# An antibody Fv against a RelE/StbE family toxin

The binder covers a patch of a RelE/StbE family addiction module toxin from Bacteroidota. The patch is built around β-strands that expose a tyrosine and valines among polar residues, with an acidic loop at one edge and a helix bearing a lysine at another.

Target sequence: MNDIEEQEEHLYELYYATIFKKELKKFKKQAEKIKKILAVVKLLEKGGVSEIPKKMKPHMLIGQYQGCLECHIEGDLLLIWQQDDEEMVIVLERLGSHLELFSK

Starting Fv: VH: QVQLVQSGAEVKKPGSSVKVSCKASGGTSDNFAFSWVRQAPGQGLEYLGWISHKSGDTKYNEKFKGRVTITADKSTSTAYMELSSLRSEDTAVYYCARQFLNPFIMEAPRYWGQGTMVTVSS VL: DVVMTQSPLSLPVTLGQPASISCRSSQSVTDSDGDIHLYWFQQRPGQSPRRLIYKGSSRVSGVPDRFSGSGSGTDFTLKISRVEAEDVGVYYCMQIRQEPFTFGQGTKLEIK

Here is the predicted structure of the unmutated complex.
């Protein structure tokens, strides 16, 4: 009865920073961008950075975002997150243009 | 896998102190806290406090009002919990745990040690 | 302190039947952003606690799909759709909305 193979639906427990939620709301009238943002978020929940297409240029950050990763959802729309492979947690931290996320 | 191994059982007299250790195996993450939870015989779980691995910041359940001290030694990947002025009602199994912590969020404990029985009797 | 009240405290159940455990908090453990800071743990006899449910309703990886969590605000439920022998133990809800973090009193599930 209990001799079954388990399959995981996702590897990471996903959390949202308060500022990320505010930034996401800026796109609520932009259905195409919201769809693309949420698709990337779903990939992160499933398997983390390794699920992100190479064309979106996932990479580690330095400086003010040391320890975070980023990818380019499209054009100048960036997603910044932290990924912990020991705790199996992803925290979505920032979403926006390069200017918005890296100014000051 | 992260594993937490605790020090062995202790028998103490009222008014004394106990210090329980918790050694973590493996890992390079800085984004966690060691936390301590106790369980009196036949009773529920009671949260004592935590220490951030990265910053060394601590938080304590005020119920214990200065009797609990949580420390850590990064070089040995070991956390410690010291409880002073012991009373008979402090008799419990003391668990260490790890929980995710970064500047934005804290998660509930994910990894637990095996527990350390502390018995306080005269 | 946020008081977490579970009911029932003792839950005898027939193997294969559903079980339901209630957890009520003295103040909301769902914050203004809609984030739920409510977790469920299982403690099998002689073992350390094991996290089952995070964020009120999400199963931890490896937890069987017969476990489900629901609720928001102050009222939460853990359900087991078909109880198995391995489910015997004590179940705790836990809040981390406000320090000190607190657990419910526990619900002892046993096969009758």
């Amino acid at each position: 009865m209990n001799d079954i193979e388990e399959q995981e639906e996702h590897l990471y427990e996903l959390y949202y920073a308060t500022i990320f939620k505010k930034e996401l709301k800026k796109f609520k009238k932009q259905a195409e961008k919201i769809k693309k943002i949420l698709a990337v978020v779903k990939l992160l929940e499933k398997g983390g950075v390794s699920e992100i297409p190479k064309k979106m240029k996932p990479h580690m950050l330095i400086g003010q975002y040391q320890g975070c990763l980023e990818c380019h959802i499209e054009g100048d729309l960036l997603l910044i997150w932290q990924q912990d492979d020991e705790e199996m947690v992803i925290v979505l931290e920032r979403l926006g243009s390069h200017l918005e996320l890296f100014s000051k | 896998q992260v594993q937490l191994v605790q020090s062995g059982a202790e028998v103490k007299k009222p008014g004394s102190s106990v210090k329980v250790s918790c050694k973590a195996s493996g890992g390079t993450s800085d984004n966690f806290a060691f936390s301590w939870v106790r369980q009196a015989p036949g009773q529920g779980l009671e949260y004592l406090g935590w220490i951030s691995h990265k910053s060394g910041d601590t938080k304590y359940n005020e119920k214990f009002k200065g009797r609990v001290t949580i420390t850590a030694d990064k070089s040995t990947s070991t956390a410690y919990m010291e409880l002073s002025s012991l009373r008979s009602e402090d008799t419990a199994v003391y668990y260490c745990a790890r929980q995710f912590l970064n500047p934005f969020i804290m998660e509930a404990p994910r990894y637990w040690g095996q527990g350390t029985m502390v018995t306080v009797s005269s | 302190d946020v008081v977490m009240t579970q009911s029932p405290l003792s839950l005898p159940v027939t193997l294969g039947q559903p079980a339901s455990i209630s957890c009520r908090s003295s103040q909301s453990v769902t914050d203004s952003d809609g984030d739920i800071h409510l977790y469920w743990f299982q403690q099998r006899p002689g073992q350390s606690p094991r996290r089952l449910i995070y964020k009120g309703s999400s199963r931890v990886s490896g937890v069987p799909d017969r476990f489900s969590g629901s609720g928001s605000g102050t009222d939460f439920t853990l359900k087991i759709s078909r109880v198995e022998a391995e489910d015997v133990g004590v179940y705790y809800c836990m809040q981390i909305r406000q320090e000190p973090f607190t657990f419910g009193q526990g619900t002892k599930l046993e096969i009758k």

Binder residues carry H: for the heavy chain or L: for the light chain, and target residues have no prefix. Numbering is sequential along each chain and follows no antibody scheme. Every structure and outcome here comes from computational prediction, not measurement. Each trial is made on, and compared with, the best design so far, called the working design.

## Trial 1: L:Arg59

We begin with valine in place of L:Arg59, a CDR-L2 residue that only grazes His10. The variant performs about as well as the working design in silico and is not kept. Valine is just as marginal a neighbour of His10, suggesting that this side chain contributes little.

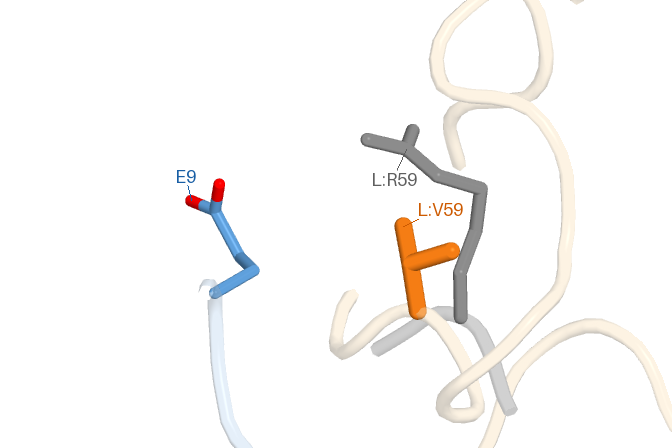
Valine in place of L:Arg59, with the old side chain gray, the new one orange and target Glu9 blue. These views use one predicted model apiece and draw its polar contacts as dashes; the text follows the consensus of the predictions, so the two can differ.

## Trial 2: H:Arg110

Next comes tyrosine in place of H:Arg110 in CDR-H3. The arginine forms a salt bridge with Glu13, hydrogen-bonds to the Glu87 backbone and rests against Glu87 and Met88. This mutation underperforms in silico. The complex cannot be modelled reliably, so the new contacts are unknown, but a flexible cation plausibly suits these acidic surroundings better than a neutral ring.

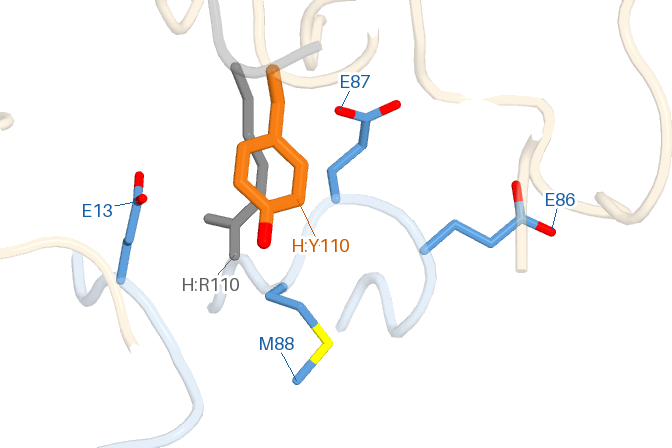
Tyrosine in place of H:Arg110, with target Glu13, Glu86, Glu87 and Met88.

## Trial 3: H:Asn31

In CDR-H1, lysine in place of H:Asn31 changes a residue that lightly brushes Gln82, Asp84 and Glu87. The variant underperforms in silico. Its placement on the target is uncertain, leaving no contacts to explain the result. Nearby acids evidently do not guarantee that a positive charge will help.

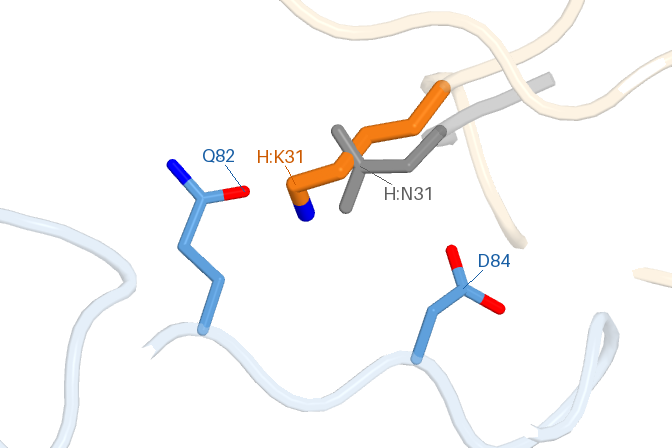
Lysine in place of H:Asn31, with target Gln82 and Asp84.

## Trial 4: H:Arg110

Proline in place of H:Arg110 again removes the side chain that reaches Glu13, Glu87 and Met88. In silico it underperforms the working design, and no dependable model of the complex emerges. Proline may distort the loop, although the simpler inference, since tyrosine also falls short, is that arginine's reach and chemistry matter here.

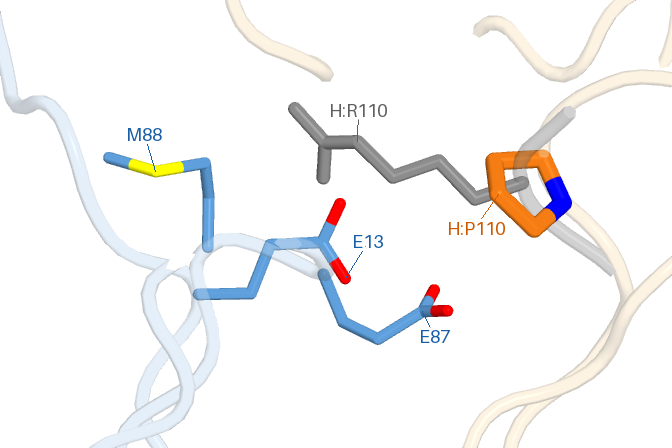
Proline in place of H:Arg110, with target Glu13, Glu87 and Met88.

## Trial 5: L:Lys55

This trial puts valine in place of L:Lys55 in CDR-L2, where lysine hydrogen-bonds to the Leu14 backbone and lies against Tyr15. The result is roughly a tie in silico, and lysine stays. Valine preserves the Tyr15 packing without the hydrogen bond, while H:Tyr111 gains contact with Glu86. The bond seems either dispensable or easily offset.

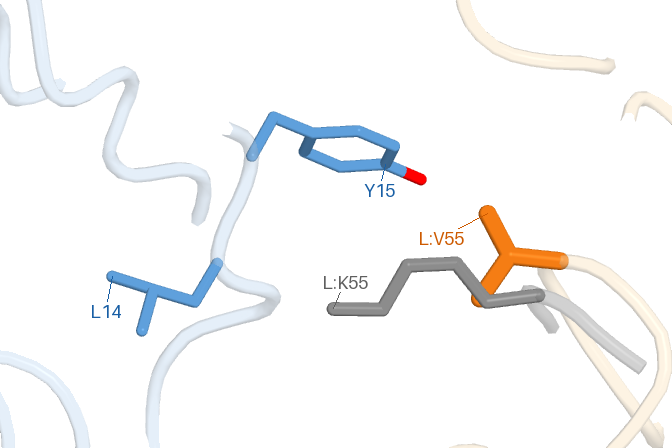
Valine in place of L:Lys55, with target Leu14 and Tyr15.

## Trial 6: H:Phe32 and H:Gln99

Two mutations come together: tyrosine in place of H:Phe32 in CDR-H1 and glycine in place of H:Gln99 in CDR-H3. Both original residues scarcely reach Glu87. The pair outperforms the working design in silico and is carried forward.

The new residues engage Glu87 no more closely, but neighbouring H:Phe100 gains a hydrogen bond from its backbone to that glutamate. Perhaps CDR-H3 settles differently against the acidic loop. Neither mutation is tested alone, so neither can take the credit.

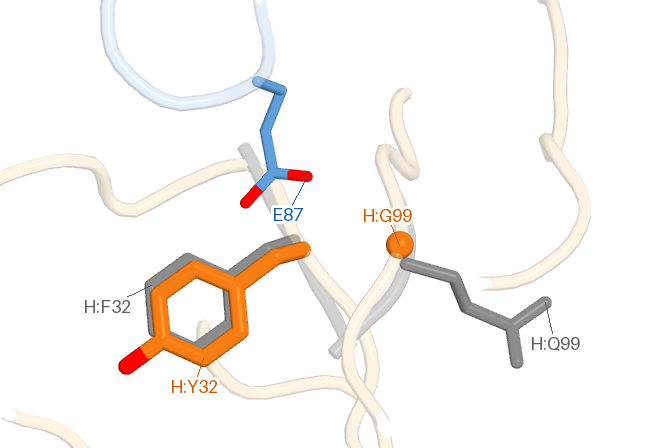
Tyrosine in place of H:Phe32 and glycine in place of H:Gln99, with target Glu87.

## Trial 7: H:Ser29

Consider lysine in place of H:Ser29 in CDR-H1. The serine hydrogen-bonds to Asp84 and meets Glu86 through packing and a bond from its own backbone. Lysine underperforms in silico. It retains the Glu86 contacts but loses the Asp84 bond. Elsewhere, H:Phe104 leaves Ala17 and L:Tyr39 loses its hydrogen bond to Tyr15. A short hydroxyl side chain probably fits here better than a long charged one.

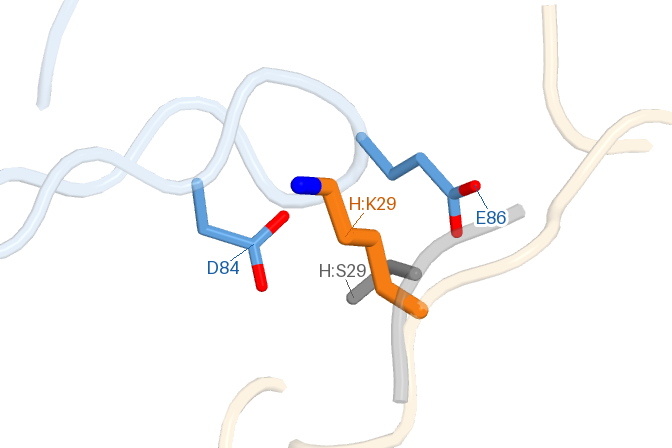
Lysine in place of H:Ser29, with target Asp84 and Glu86.

## Trial 8: H:Phe104 and L:Tyr54

Here methionine in place of H:Phe104 accompanies arginine in place of L:Tyr54. The CDR-H3 phenylalanine lies against Ala17, Val91 and Glu93, and the framework tyrosine against Glu13. Together the mutations underperform in silico.

Methionine merely skims Thr18. Arginine keeps the Glu13 packing, adds a salt bridge to it and hydrogen-bonds to the backbones of Glu87 and Met88. Other hydrogen bonds appear, but the salt bridges from H:Arg110 to Glu13 and from L:Asp35 to Lys21 disappear. The losses may outweigh the gains, though this trial cannot divide the blame.

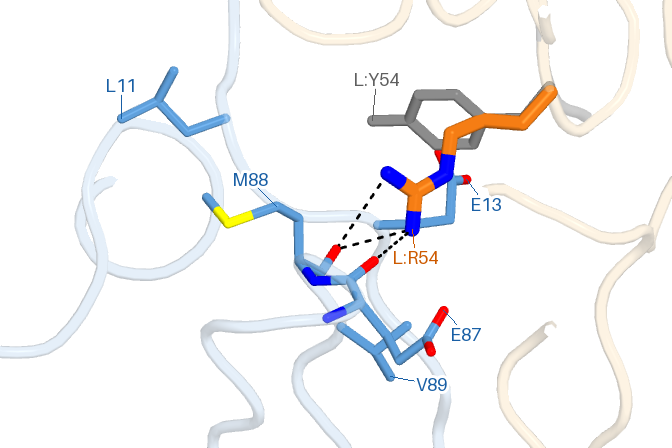
Arginine in place of L:Tyr54, with the old binder overlaid on the new pose beside target Leu11, Glu13, Glu87, Met88 and Val89.

## Trial 9: H:Ser29

Arginine in place of H:Ser29 replaces the serine that bonds to Asp84 and Glu86. In silico, the variant underperforms. Arginine forms a salt bridge with Asp84, hydrogen-bonds to the Gln83 backbone and still holds Glu86. However, H:Phe104 loses Ala17 and Glu93, and L:Tyr39 loses its bond to Tyr15. As with lysine, making room for a long side chain appears to cost contacts elsewhere.

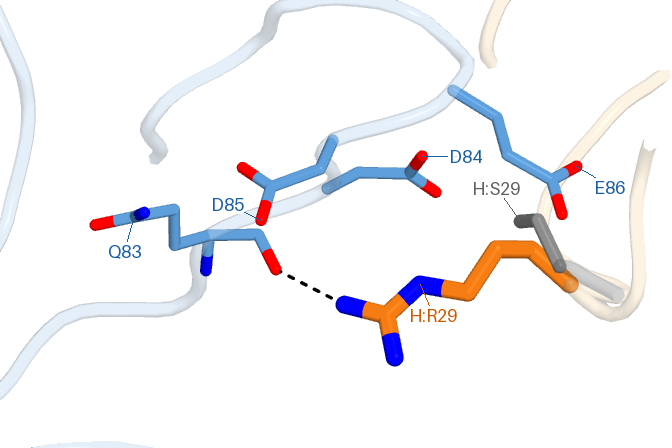
Arginine in place of H:Ser29, with target Gln83, Asp84, Asp85 and Glu86.

## Trial 10: H:Tyr32

Now take arginine in place of H:Tyr32, which has only a glancing contact with Glu87. The mutation underperforms in silico. The new arginine makes a salt bridge with Glu86, but H:Arg98 loses its own bridge to that residue. H:Val2 also leaves Glu86, and the H:Phe100 backbone bond to Glu87 breaks. The added charge seems to compete for an acid that already has a partner.

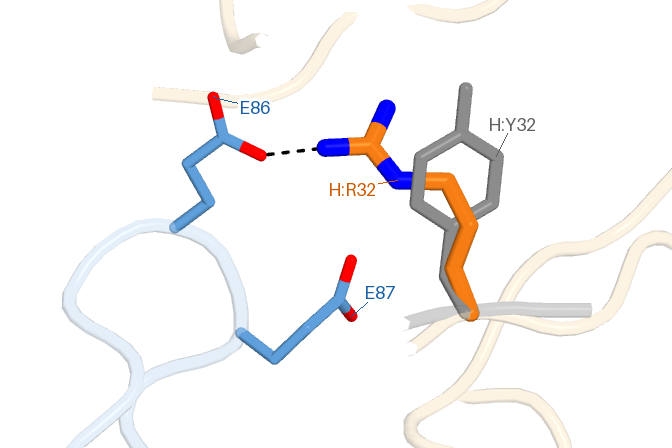
Arginine in place of H:Tyr32, with target Glu86 and Glu87.

## Trial 11: L:Tyr54

Arginine in place of L:Tyr54 is now tested alone, removing the ring that rests on Glu13. It underperforms the working design in silico. Arginine keeps that packing and bonds to the Glu87 and Met88 backbones, while L:Lys55 gains a salt bridge with Glu13. Yet packing is lost between H:Ser29 and Glu86, H:Phe104 and Glu93, and H:Ile105 and Val91. The Fv apparently shifts at the heavy chain's expense.

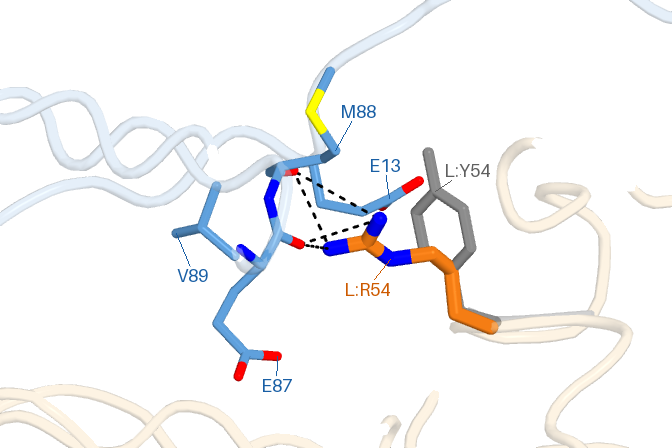
Arginine in place of L:Tyr54, with the old binder overlaid on the new pose beside target Glu13, Glu87, Met88 and Val89.

## Trial 12: H:Phe100 and H:Ala108

CDR-H3 receives tyrosine in place of H:Phe100 and glycine in place of H:Ala108. The phenylalanine covers Asp84, Glu87, Val89 and Val91, and its backbone bonds to Glu87. The alanine has no persistent target contact. This combination underperforms by a wide margin in silico.

Tyrosine keeps the packing and hydrogen-bonds to Gln82, but the backbone bond is gone, as is the packing of H:Val2 on Glu86 and H:Arg110 on Glu87. Glycine remains off the target. The added hydroxyl might displace the loop, or glycine might loosen it; their effects cannot be separated.

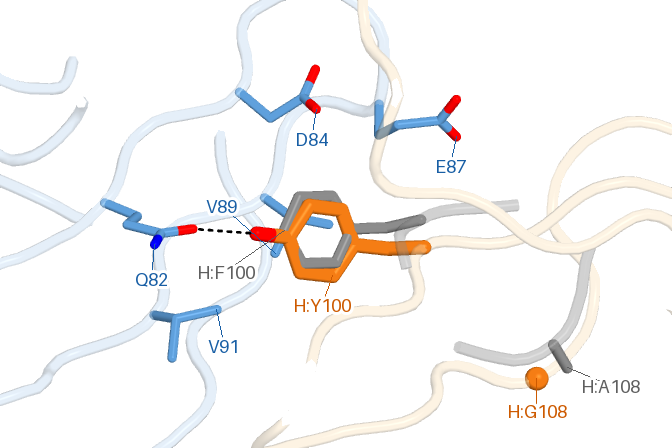
Tyrosine in place of H:Phe100 and glycine in place of H:Ala108, with target Gln82, Asp84, Glu87, Val89 and Val91.

## Trial 13: H:Phe104

Glutamate in place of H:Phe104 exchanges the ring lying on Ala17, Val91 and Glu93 for a carboxylate. The variant outperforms in silico and becomes the working design.

Glutamate sits against Ala17 and Thr18 and hydrogen-bonds to both the side chain and backbone of Thr18. A carboxylate is a good acceptor for hydroxyl and amide groups near the start of a helix. That fit probably outweighs the losses elsewhere, including the H:Asn102 bond to Gln82.

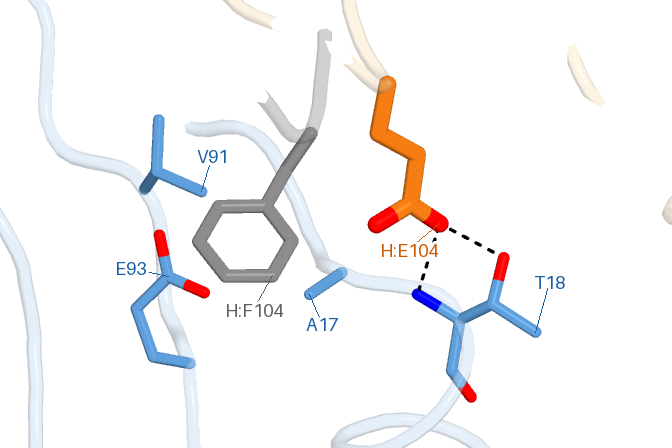
Glutamate in place of H:Phe104, with target Ala17, Thr18, Val91 and Glu93.

## Trial 14: L:Tyr54

We next put serine in place of L:Tyr54, which now hydrogen-bonds to His10 as well as resting on Glu13. Serine outperforms tyrosine in silico and is retained.

It still touches Glu13, whose salt bridges to H:Arg110 and L:Arg51 give way to one with L:Lys55. Hydrogen bonds also form from L:Tyr39 to Tyr15 and from L:Ser58 to His10. A small residue may let its neighbours seat better than bulky tyrosine or arginine does.

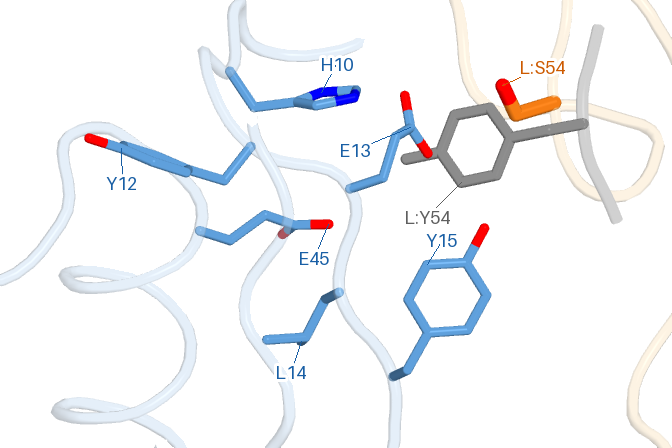
Serine in place of L:Tyr54, with target His10, Tyr12, Glu13, Leu14, Tyr15 and Glu45.

## Trial 15: H:Ile105

Leucine in place of H:Ile105 moves the branch point of a CDR-H3 side chain that contacts Tyr15 and Val91. In silico, leucine underperforms. It holds Tyr15 but no longer reaches Val91, suggesting that shape matters here even when size and hydrophobicity are conserved.

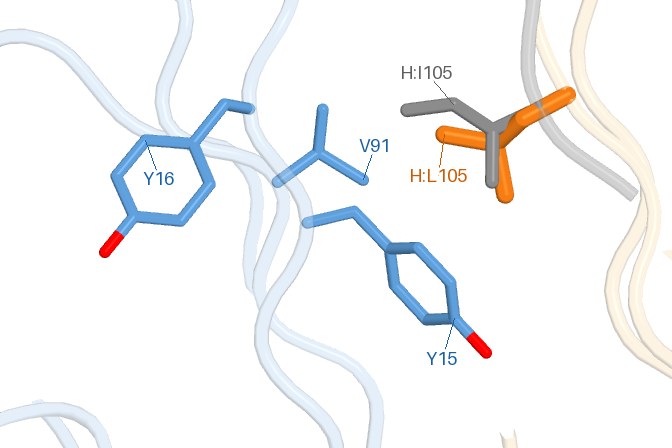
Leucine in place of H:Ile105, with target Tyr15, Tyr16 and Val91.

## Trial 16: H:Tyr32 and L:Asp33

This trial combines tryptophan in place of H:Tyr32 with arginine in place of L:Asp33. The tyrosine grazes Glu87, while the CDR-L1 aspartate lies against Lys21 in a salt bridge. The pair comes out about level in silico and is not adopted.

Tryptophan packs against Glu87. Arginine hydrogen-bonds to Thr18 and the Tyr16 backbone, and its own backbone bonds to Lys21, but its positive charge lies close to that lysine. New contacts and repulsion may cancel.

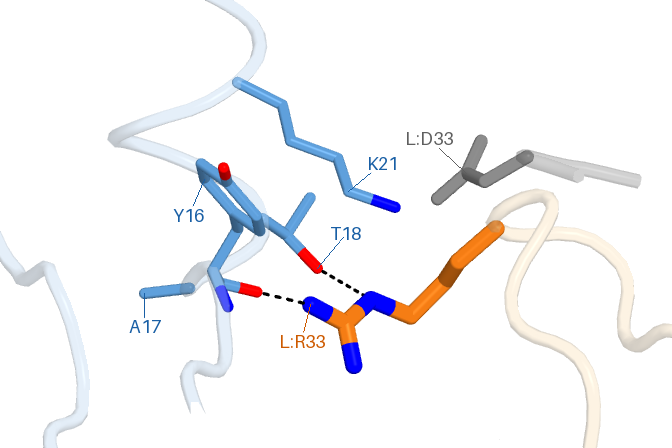
Arginine in place of L:Asp33, with target Tyr16, Ala17, Thr18 and Lys21.

## Trial 17: L:Arg59

Leucine in place of L:Arg59 alters a residue whose backbone now hydrogen-bonds to His10. Performance in silico is essentially unchanged, so arginine remains. Leucine makes the same backbone bond. Taken with the valine result, this suggests that the side chain matters little.

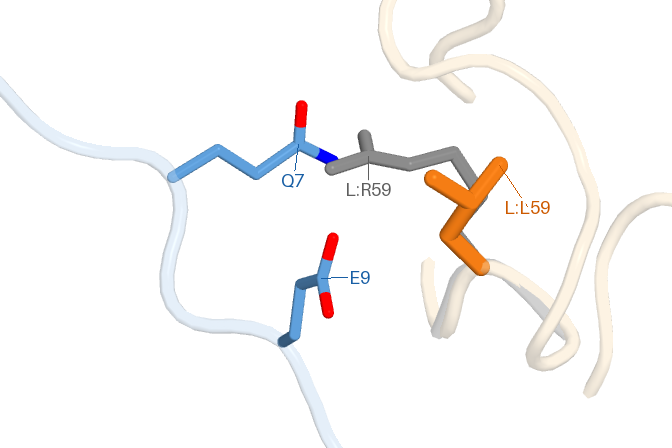
Leucine in place of L:Arg59, with target Gln7 and Glu9.

## Trial 18: L:Ser58

Asparagine in place of L:Ser58 lengthens a CDR-L2 side chain that hydrogen-bonds to His10 and Glu13. The mutation underperforms in silico. Asparagine makes neither bond and hardly reaches Glu13. The L:Arg59 bond to His10 and the H:Glu104 contact with Ala17 also go. The amide probably cannot reproduce the geometry of the compact hydroxyl.

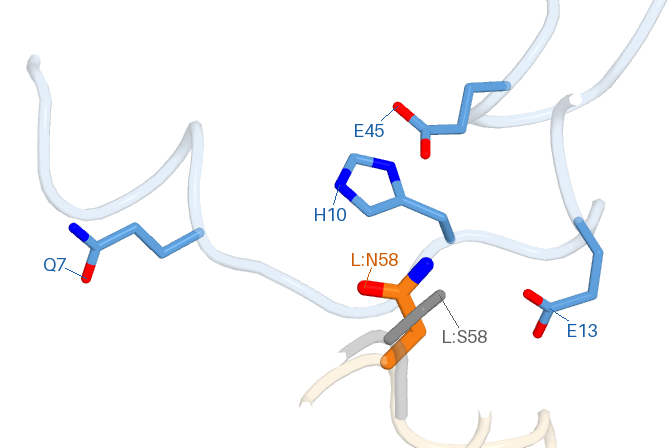
Asparagine in place of L:Ser58, with target Gln7, His10, Glu13 and Glu45.

## The best design

The working design from trial 14 is the best overall. It carries tyrosine in place of H:Phe32, glycine in place of H:Gln99, glutamate in place of H:Phe104 and serine in place of L:Tyr54. It far outperforms the start in silico, and its interface is predicted with confidence.

Final Fv: VH: QVQLVQSGAEVKKPGSSVKVSCKASGGTSDNYAFSWVRQAPGQGLEYLGWISHKSGDTKYNEKFKGRVTITADKSTSTAYMELSSLRSEDTAVYYCARGFLNPEIMEAPRYWGQGTMVTVSS VL: DVVMTQSPLSLPVTLGQPASISCRSSQSVTDSDGDIHLYWFQQRPGQSPRRLISKGSSRVSGVPDRFSGSGSGTDFTLKISRVEAEDVGVYYCMQIRQEPFTFGQGTKLEIK

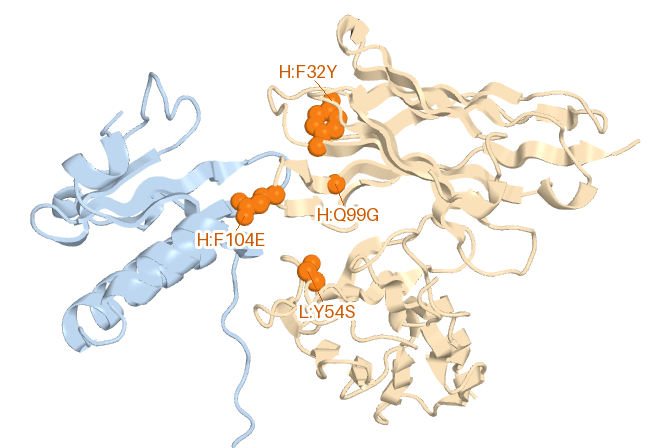
The whole final complex, with the target pale blue, the binder pale orange and side chains that differ from the start as orange spheres.

## What this target wants from a binder

Over the strands, the predictions favor closely fitted hydrophobic side chains: H:Phe100 on Val89 and Val91, and β-branched H:Ile105 spanning Tyr15 and Val91. At the helix they favor a carboxylate, H:Glu104, bonded to Thr18. Nearby, L:Asp33 and L:Asp35 pair with Lys21.

At the acidic loop, the favored arrangement has small H:Ser29 bonded to Asp84, H:Arg98 paired with Glu86 and Glu87, and H:Arg110 lying along Glu87 and Met88. Aromatic H:Tyr32 and flexible H:Gly99 are supported as a pair. Near His10 and Glu13, the predictions prefer the small polar residues L:Ser54 and L:Ser58, while L:Arg59 tolerates replacement.

The predictions argue against replacing H:Arg110, against combining H:Tyr100 with H:Gly108, and against long cations in place of H:Ser29, H:Asn31, H:Tyr32 or L:Ser54. Although this surface is acidic, an added positive charge often costs existing contacts in the models, so judge each new salt bridge by what happens across the whole interface.